# Nanobody design against the Ig-like domain of a cytochrome c-type biogenesis protein H

The nanobody covers a patch of short strands and neighboring loops, where methionines, leucines, prolines and a phenylalanine lie beside a few polar and positively charged residues. The target is the Ig-like domain-containing cytochrome c-type biogenesis protein H from Betaproteobacteria. All structures and binding outcomes here are computed predictions, with no affinity measurements behind them.

Target sequence: MRGSDKAAANAAVTGTVALGALAGKAPAPRDTVFIFARAVQGPRMPLAVLKRQGRDLPVTFTLDDTLALSPANRLSAHSEVMLEARISPGGTAMPHAGDLFGQAGPVALGSSDVWIVIDRTAP

Starting nanobody: EVQLVESGGGLVQAGGSLRLSCVASGIIDDDDILAWYRQPPGNERDWVATIFSDLTRYADSVKGRFTVSRDNAKNTLYLQMNSLEPEDTATYYCWDFFKNIWGQGTLVTVSS

Structure prediction before any mutation:
């Protein structure tokens, strides 16, 4: 067994993003799906970010420090995180009113089988 | 394929200012995560600043002195460096997070 599995599991969050019934409409196949973790409290800069496409849904993800935007703001520094998935038709990270999104959390670092259901619209 | 090219480096006296540019050959926009790193002579590459949408973060050593920004219409990332110190001497690189692409660097030398 490679190293301690508890260390690897504790450094990551794994799960699936799926469309929910309230989405009403499917994203276009090339729409961007951002999947990110944020601190429960603190800076708004995400701790880790993935990009997927609408065609990939439902899609599995693993968020860990290899996806950190900076060394100062890493997922592994937190015991719990908030998760979000957002569909961006224009491919922009800036939220727009009406964008579809879903959230999960707080979830413990090391959680697996977390579901993020895209079932809301951004105000 | 996107390429990144830094410019604006040079020799500057301590207390001075420089503005670095990083021009992308492809389109950049708010969903890109862009960063500046620097490599002092004989040392490892150190993180300086990251920009993502309207969010920015800075290394403690540069907070209040450096400002990262971008102009998406020009496909350009900037680093405004004020109150420069000799310890800021380094080759400065821009980096695109999702593409994992680095520029070739621009040298900044701060004399005392």
């Amino acid at each position: 067994m490679r190293g301690s599995d508890k260390a690897a599991a504790n450094a990551a969050v794994t799960g699936t993003v799926a469309l929910g019934a309230l989405a009403g409409k499917a994203p276009a196949p090339r729409d961007t799906v951002f999947i990110f973790a944020r601190a429960v409290q603190g800076p708004r800069m995400p701790l880790a970010v993935l990009k997927r496409q609408g065609r990939d849904l439902p899609v599995t993800f693993t968020l860990d420090d290899t996806l950190a935007l900076s060394p100062a703001n890493r997922l592994s520094a937190h015991s719990e995180v908030m998760l979000e998935a957002r569909i961006s038709p224009g491919g922009t990270a800036m939220p727009h009113a009406g964008d579809l999104f879903g959230q999960a959390g707080p979830v413990a670092l090391g959680s697996s089988d977390v579901w993020i259901v895209i079932d809301r619209t951004a105000p | 394929e996107v390429q990144l090219v830094e410019s604006g480096g040079g020799l500057v006296q301590a207390g001075g200012s420089l503005r670095l540019s990083c021009v992308a050959s492809g389109i950049i926009d708010d969903d890109d995560i862009l960063a500046w790193y620097r490599q002092p002579p004989g040392n490892e590459r150190d993180w300086v600043a990251t920009i993502f949408s309207d969010l920015t973060r800075y290394a403690d050593s540069v907070k209040g002195r450096f400002t990262v920004s971008r102009d998406n219409a020009k496909n350009t990332l900037y680093l405004q460096m004020n109150s420069l110190e000799p310890e800021d001497t380094a080759t400065y690189y821009c980096w695109d997070f999702f593409k994992n692409i680095w520029g070739q660097g621009t040298l900044v030398t701060v004399s005392s």

Numbering is sequential along each chain, rather than by an antibody scheme. Each trial mutates the working design, the best nanobody so far, and is compared with it.

## The hydrophobic center and its edges

Trial 1 makes F52R in CDR2, where the phenylalanine packs against target M45, P46, L69 and A93. Predicted binding is much weaker, and no reliable pose emerges. A charged side chain probably suits this greasy patch badly.

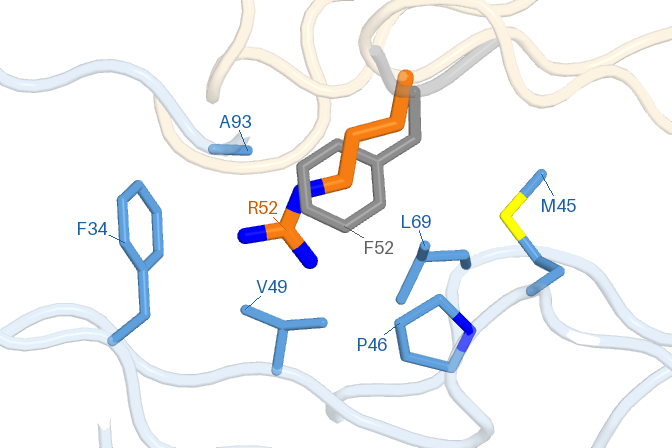
F52R overlaid on the earlier pose near target M45, P46 and L69, with the old side chain gray, the new one orange and target residues blue. The close-ups each come from a single predicted structure, whose polar contacts are dashed; the text follows the consensus of the predictions, so the two can differ.

In trial 2, F98W enlarges a CDR3 ring that rests on target V49 and K51. The variant ranks lower. Its placement is uncertain, leaving no contacts to explain why.

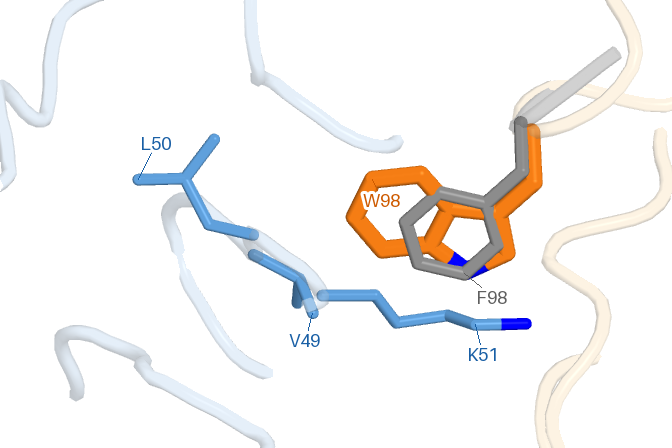
F98W overlaid on the earlier pose, with target V49, L50 and K51.

Trial 3, D31N, neutralizes a CDR1 aspartate lying against target F34, G91, T92 and A93. This is a far poorer predicted binder, without a dependable pose. The charge may matter in this version of the loop, though that is only an inference.

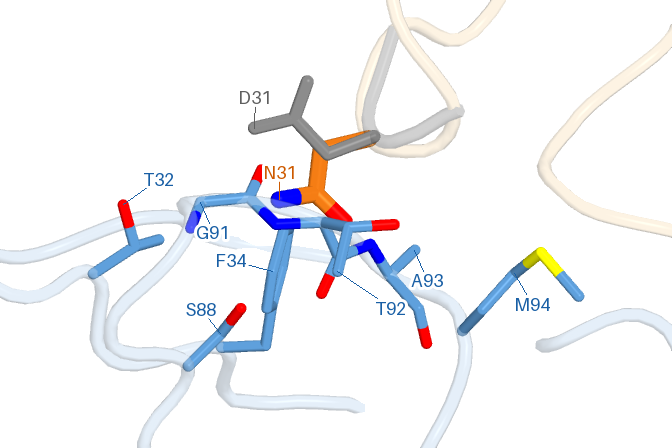
D31N overlaid on the earlier pose, near target F34, G91, T92 and A93.

Trial 4 introduces I33Y in CDR1, whose isoleucine touches target V49 and L69. It ranks far lower and cannot be placed with confidence. The tyrosine ring is probably too large for the space.

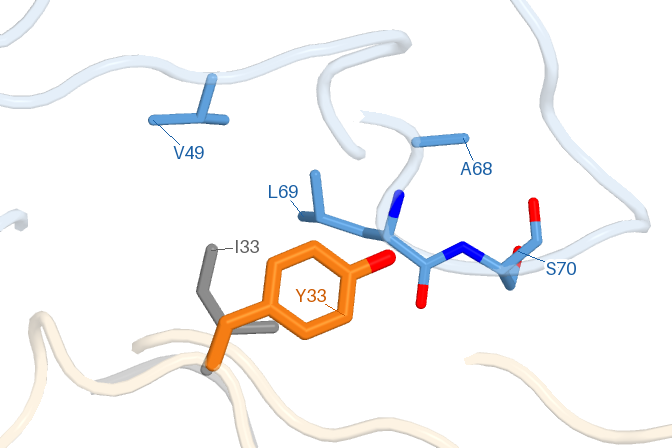
I33Y overlaid on the earlier pose, beside target V49 and L69.

Trial 5 tests F97I at the CDR3 contact with target L67. Predicted binding weakens, and the pose is unreliable. Isoleucine stays hydrophobic but may lack the ring's reach.

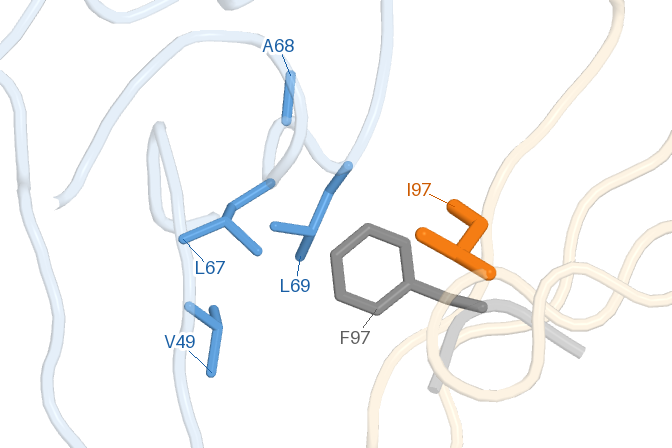
F97I with target V49, L67, A68 and L69.

Trial 6 combines I33W, F52E and L55V. The old residues touch target V49 and L69 (I33), the patch around M45 (F52), and R44 and M45 (L55). The result is a much poorer predicted binder with no trustworthy pose. Bulk at 33 and charge at 52 are plausible causes, but neither is isolated.

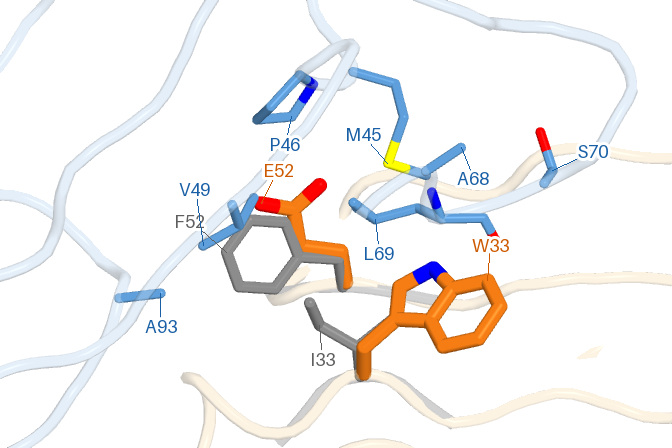
F52E and I33W overlaid on the earlier pose, near target M45, V49 and L69.

Trial 7, I33V, removes one carbon from the side chain touching target V49 and L69. It ranks higher and becomes the working design. Valine keeps only the L69 contact, while binder F52 now also reaches target F34, F36 and V49. The smaller residue may let the hydrophobic center settle more closely.

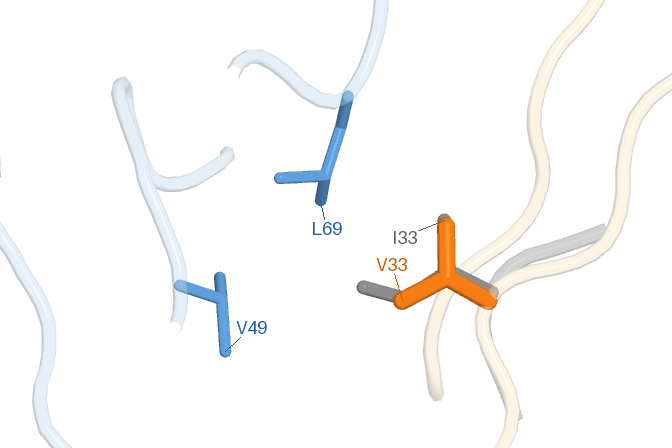
I33V beside target V49 and L69.

## The target's L67–L69 loop and the strand at K51

Trial 8 makes D30F, T50Y and F52I. Binder D30 grazes target T92, T50 packs against target L69 and hydrogen-bonds to its backbone, and F52 fills the hydrophobic center. Predicted binding is far weaker, with no reliable pose. Disrupting the hydrogen bond or removing the central ring could each account for this.

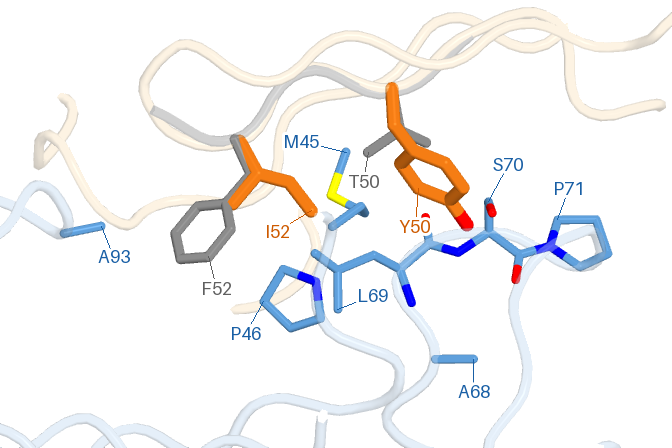
F52I and T50Y overlaid on the earlier pose, near target M45 and L69.

In trial 9, F98D replaces the ring on target V49 and K51 with an acid. The variant ranks much lower, and its pose is uncertain. Any attraction to the lysine apparently fails to repay the lost hydrophobic packing.

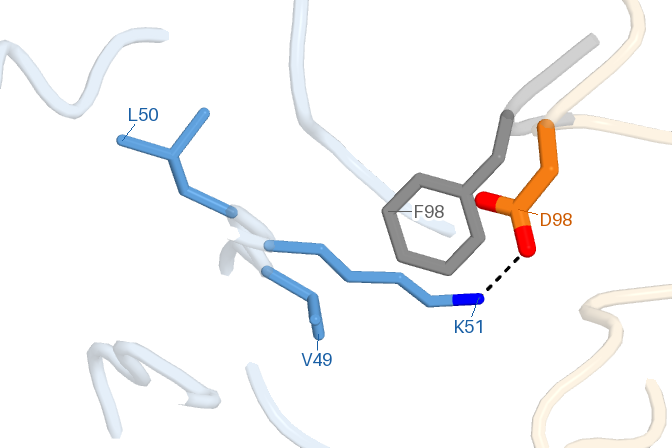
F98D with target V49, L50 and K51.

Trial 10 repeats F97I, now alongside V33, with F97 still touching target L67. It is again a poorer predicted binder. This time a pose is available: isoleucine meets target L69 instead of L67, supporting the idea that the ring's reach matters.

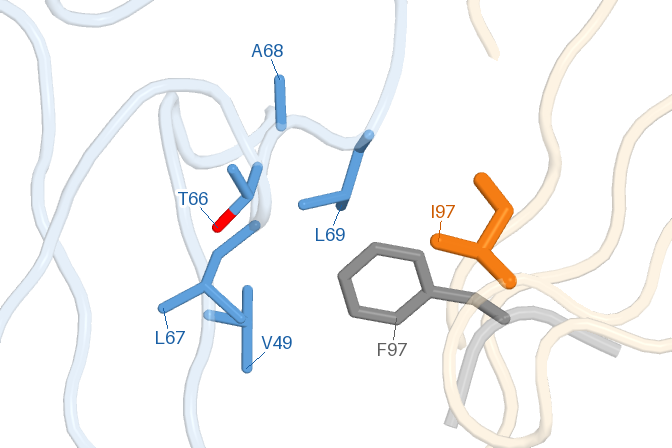
F97I near target L67, A68 and L69.

## CDR1 and the target's G91–M94 loop

Trial 11 brings together D31F, F52D and L55P. Binder D31 now forms a salt bridge with target K51 and touches F34, G91 and T92; F52 occupies the center, and L55 lies on target R44 and M45. The variant ranks far lower and has no dependable pose. Charge at 52 is again suspect, though proline could also distort CDR2.

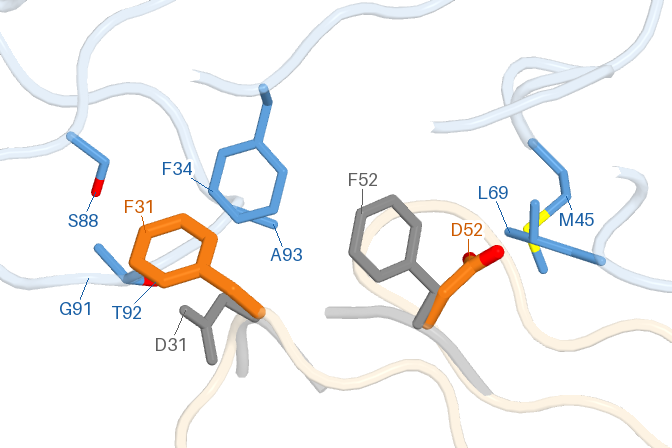
F52D and D31F overlaid on the earlier pose, near target F34, M45 and L69.

Trial 12 applies D30G, D31N and F97W to the residues that graze target T92, pair with target K51 and touch target L67, respectively. Predicted binding is weaker. G30 makes a backbone hydrogen bond with target A93, which binder S53 also reaches. N31 touches target F34 and K51 without a salt bridge, while W97 packs against target L67 and L69 and hydrogen-bonds to the A68 backbone. The lost charge pairing may outweigh these gains, but the mutations cannot be separated.

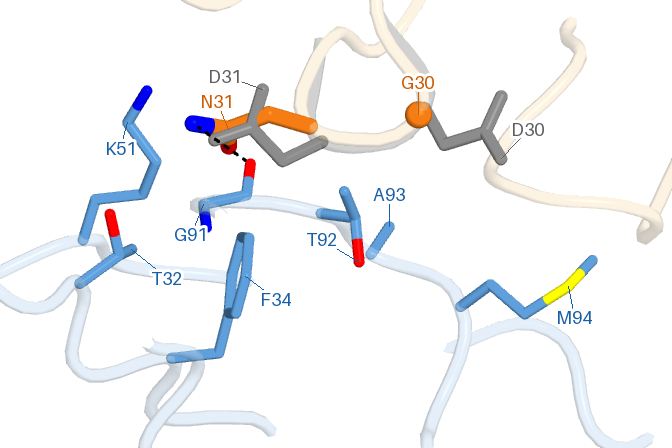
D31N and D30G near target F34, K51, T92 and A93.

Trial 13, D29F, changes a CDR1 residue that only brushes target G91. This is a better predicted binder and is carried forward. F29 has no persistent target contact, but binder S53 gains one with target A93. The benefit is probably indirect, perhaps through the shape of CDR1.

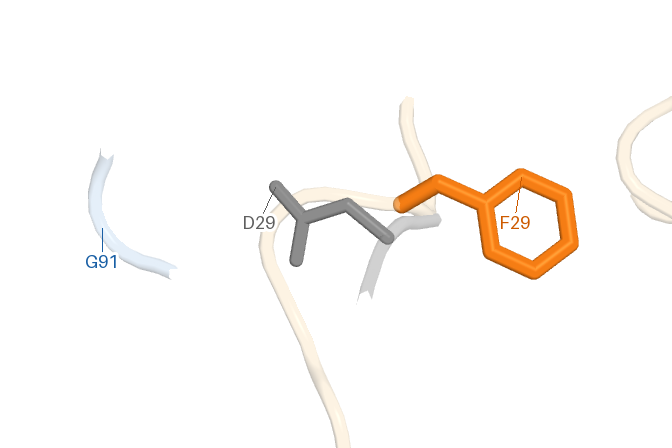
D29F near target G91.

## Around target L69 and M45

Trial 14 makes V33R at the small contact with target L69. It ranks far lower. The nanobody adopts a different pose, with arginine touching target L67 and hydrogen-bonding to the V49 and L67 backbones. A long, charged side chain seemingly cannot fit the previous arrangement.

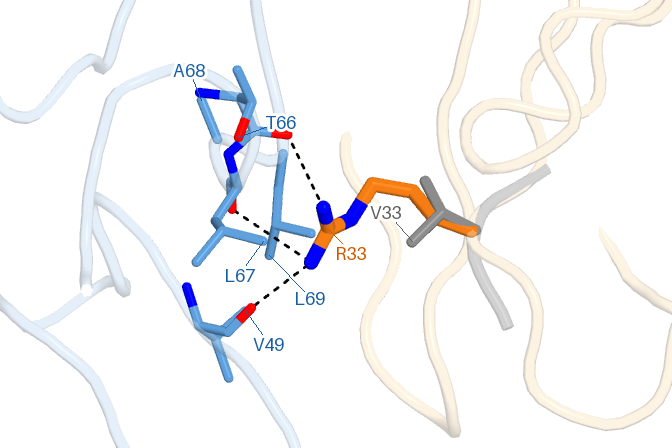
V33R near target V49, L67 and L69, with the old binder overlaid on the new pose.

Trial 15 combines F29Y, L55F and F97R. Binder F29 has no regular partner, L55 touches target R44 and M45, and F97 now covers target L67 and L69. Predicted binding is much weaker and the placement unreliable. Arginine against two leucines is a likely liability, although the other mutations may contribute.

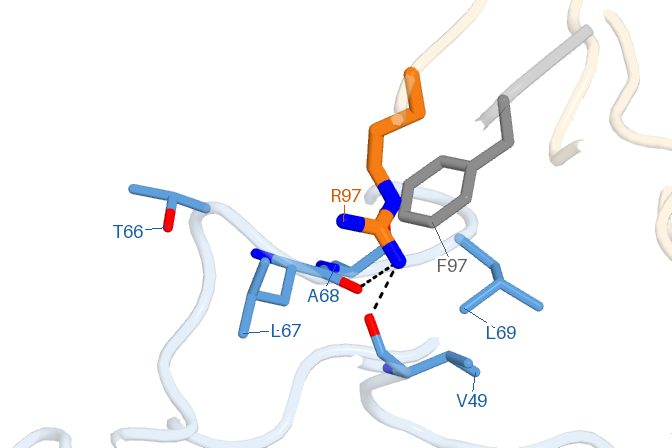
F97R near target L67, A68 and L69.

Trial 16 tests D32T, V33W and R57M. Binder D32 has no steady contact, V33 touches target L69, and R57 in CDR2 lies against target P43, M45 and N73. The variant is a far poorer predicted binder. Position 32 stays free and M57 keeps the same partners, while W33 adds target V49 and binder F98 loses target L50. Crowding at 33 would fit the earlier trials, but is not isolated here.

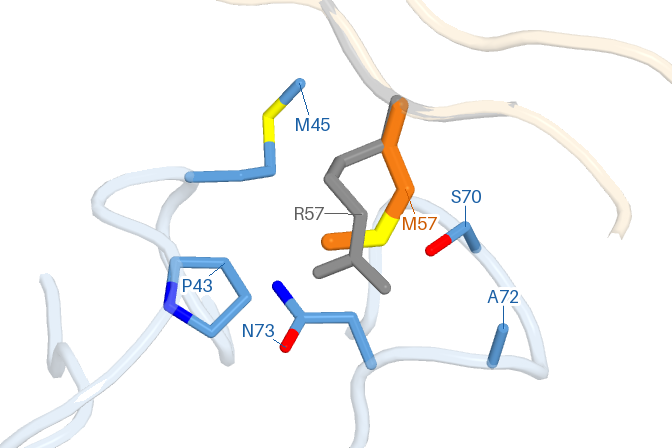
R57M with target P43, M45 and N73.

Trial 17 makes D31V, R57A and F98W. Binder D31 pairs with target K51, R57 touches target P43, M45 and N73, and F98 covers target F34, V49, L50 and K51. Predicted binding is stronger, making this the working design. V31 has no lasting contact, A57 keeps only M45, and W98 retains all the ring's partners. Binder D30 now supplies the salt bridge to target K51, which may make D31 dispensable. No single mutation can be credited, particularly as F98W alone ranked lower in the starting design.

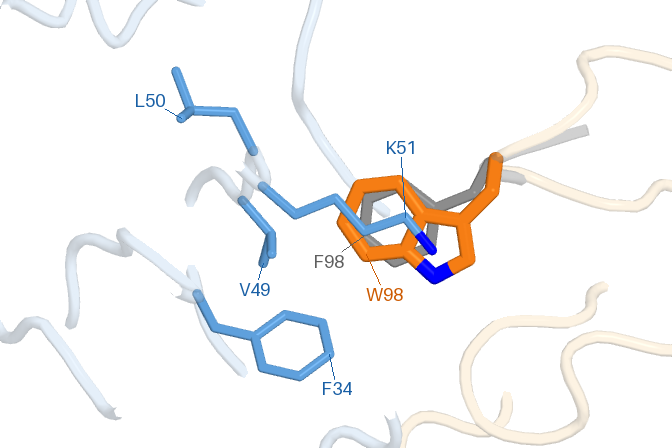
F98W with target F34, V49, L50 and K51.

## CDR2 beside target R44 and M45

Trial 18, T56S, trims a CDR2 residue that just grazes target M45. Predicted binding is essentially unchanged, and the working design keeps threonine. Serine makes the same marginal contact, suggesting the methyl group does little.

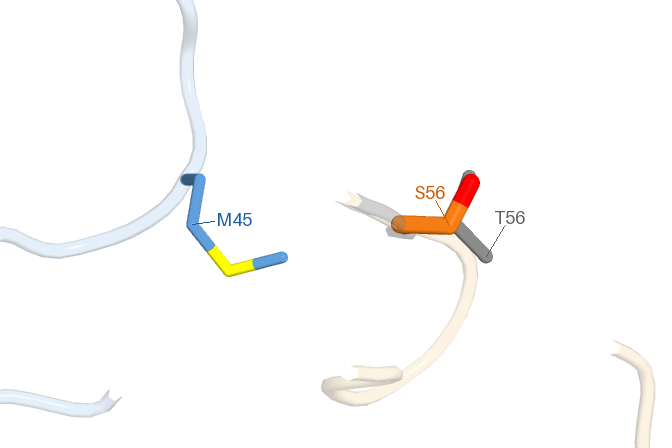
T56S near target M45.

Trial 19 puts L55N against target R44 and M45, the leucine's partners. The variant ranks lower. Asparagine touches both, but its polar amide is probably a poorer match for methionine and the arginine's hydrocarbon stem.

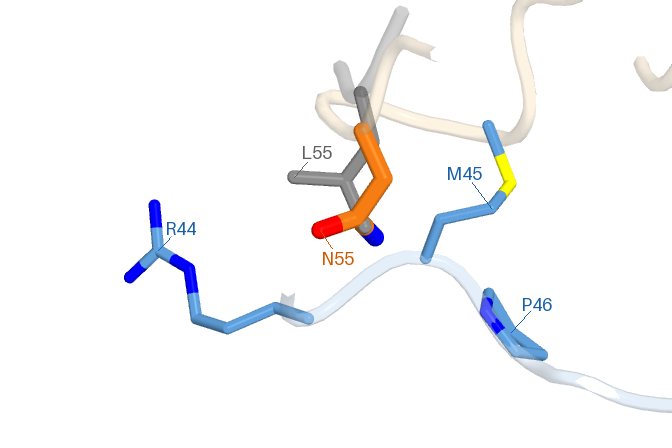
L55N with target R44, M45 and P46.

## The whole interface

The best design comes from trial 17 and carries D29F, D31V, I33V, R57A and F98W. It is a far better predicted binder than the start, with a confidently modelled interface.

Final nanobody: EVQLVESGGGLVQAGGSLRLSCVASGIIFDVDVLAWYRQPPGNERDWVATIFSDLTAYADSVKGRFTVSRDNAKNTLYLQMNSLEPEDTATYYCWDFWKNIWGQGTLVTVSS

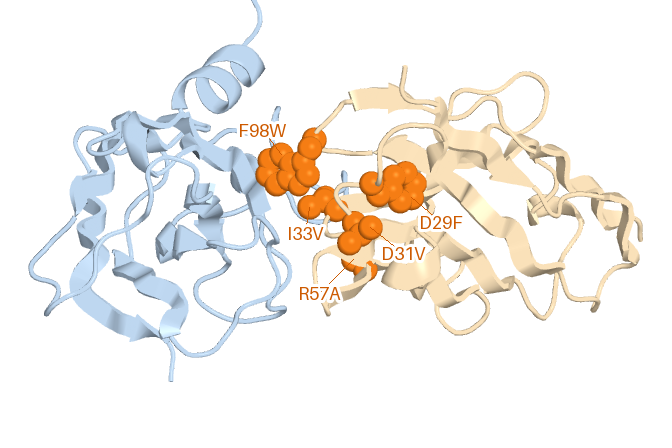
The final complex, with the target pale blue, the binder pale orange and the mutated side chains as orange spheres.

The predictions favor a hydrophobic center: binder F52 against target M45, P46, V49, L69 and A93, with a small valine at 33 beside target L69. They also favor aromatic rings in CDR3, with F97 on the target's two leucines and position 98 across target F34 and V49–K51, where the choice between phenylalanine and tryptophan may depend on the other mutations. Leucine suits position 55.

Around this center, binder T50 hydrogen-bonds to the target L69 backbone and framework W47 covers target S70–A72, though neither is tested alone. A CDR1 aspartate pairs with target K51, apparently from either position 30 or 31. The predictions argue against bulk at 33, charge at 52 or 98, isoleucine at 97 and a polar residue at 55.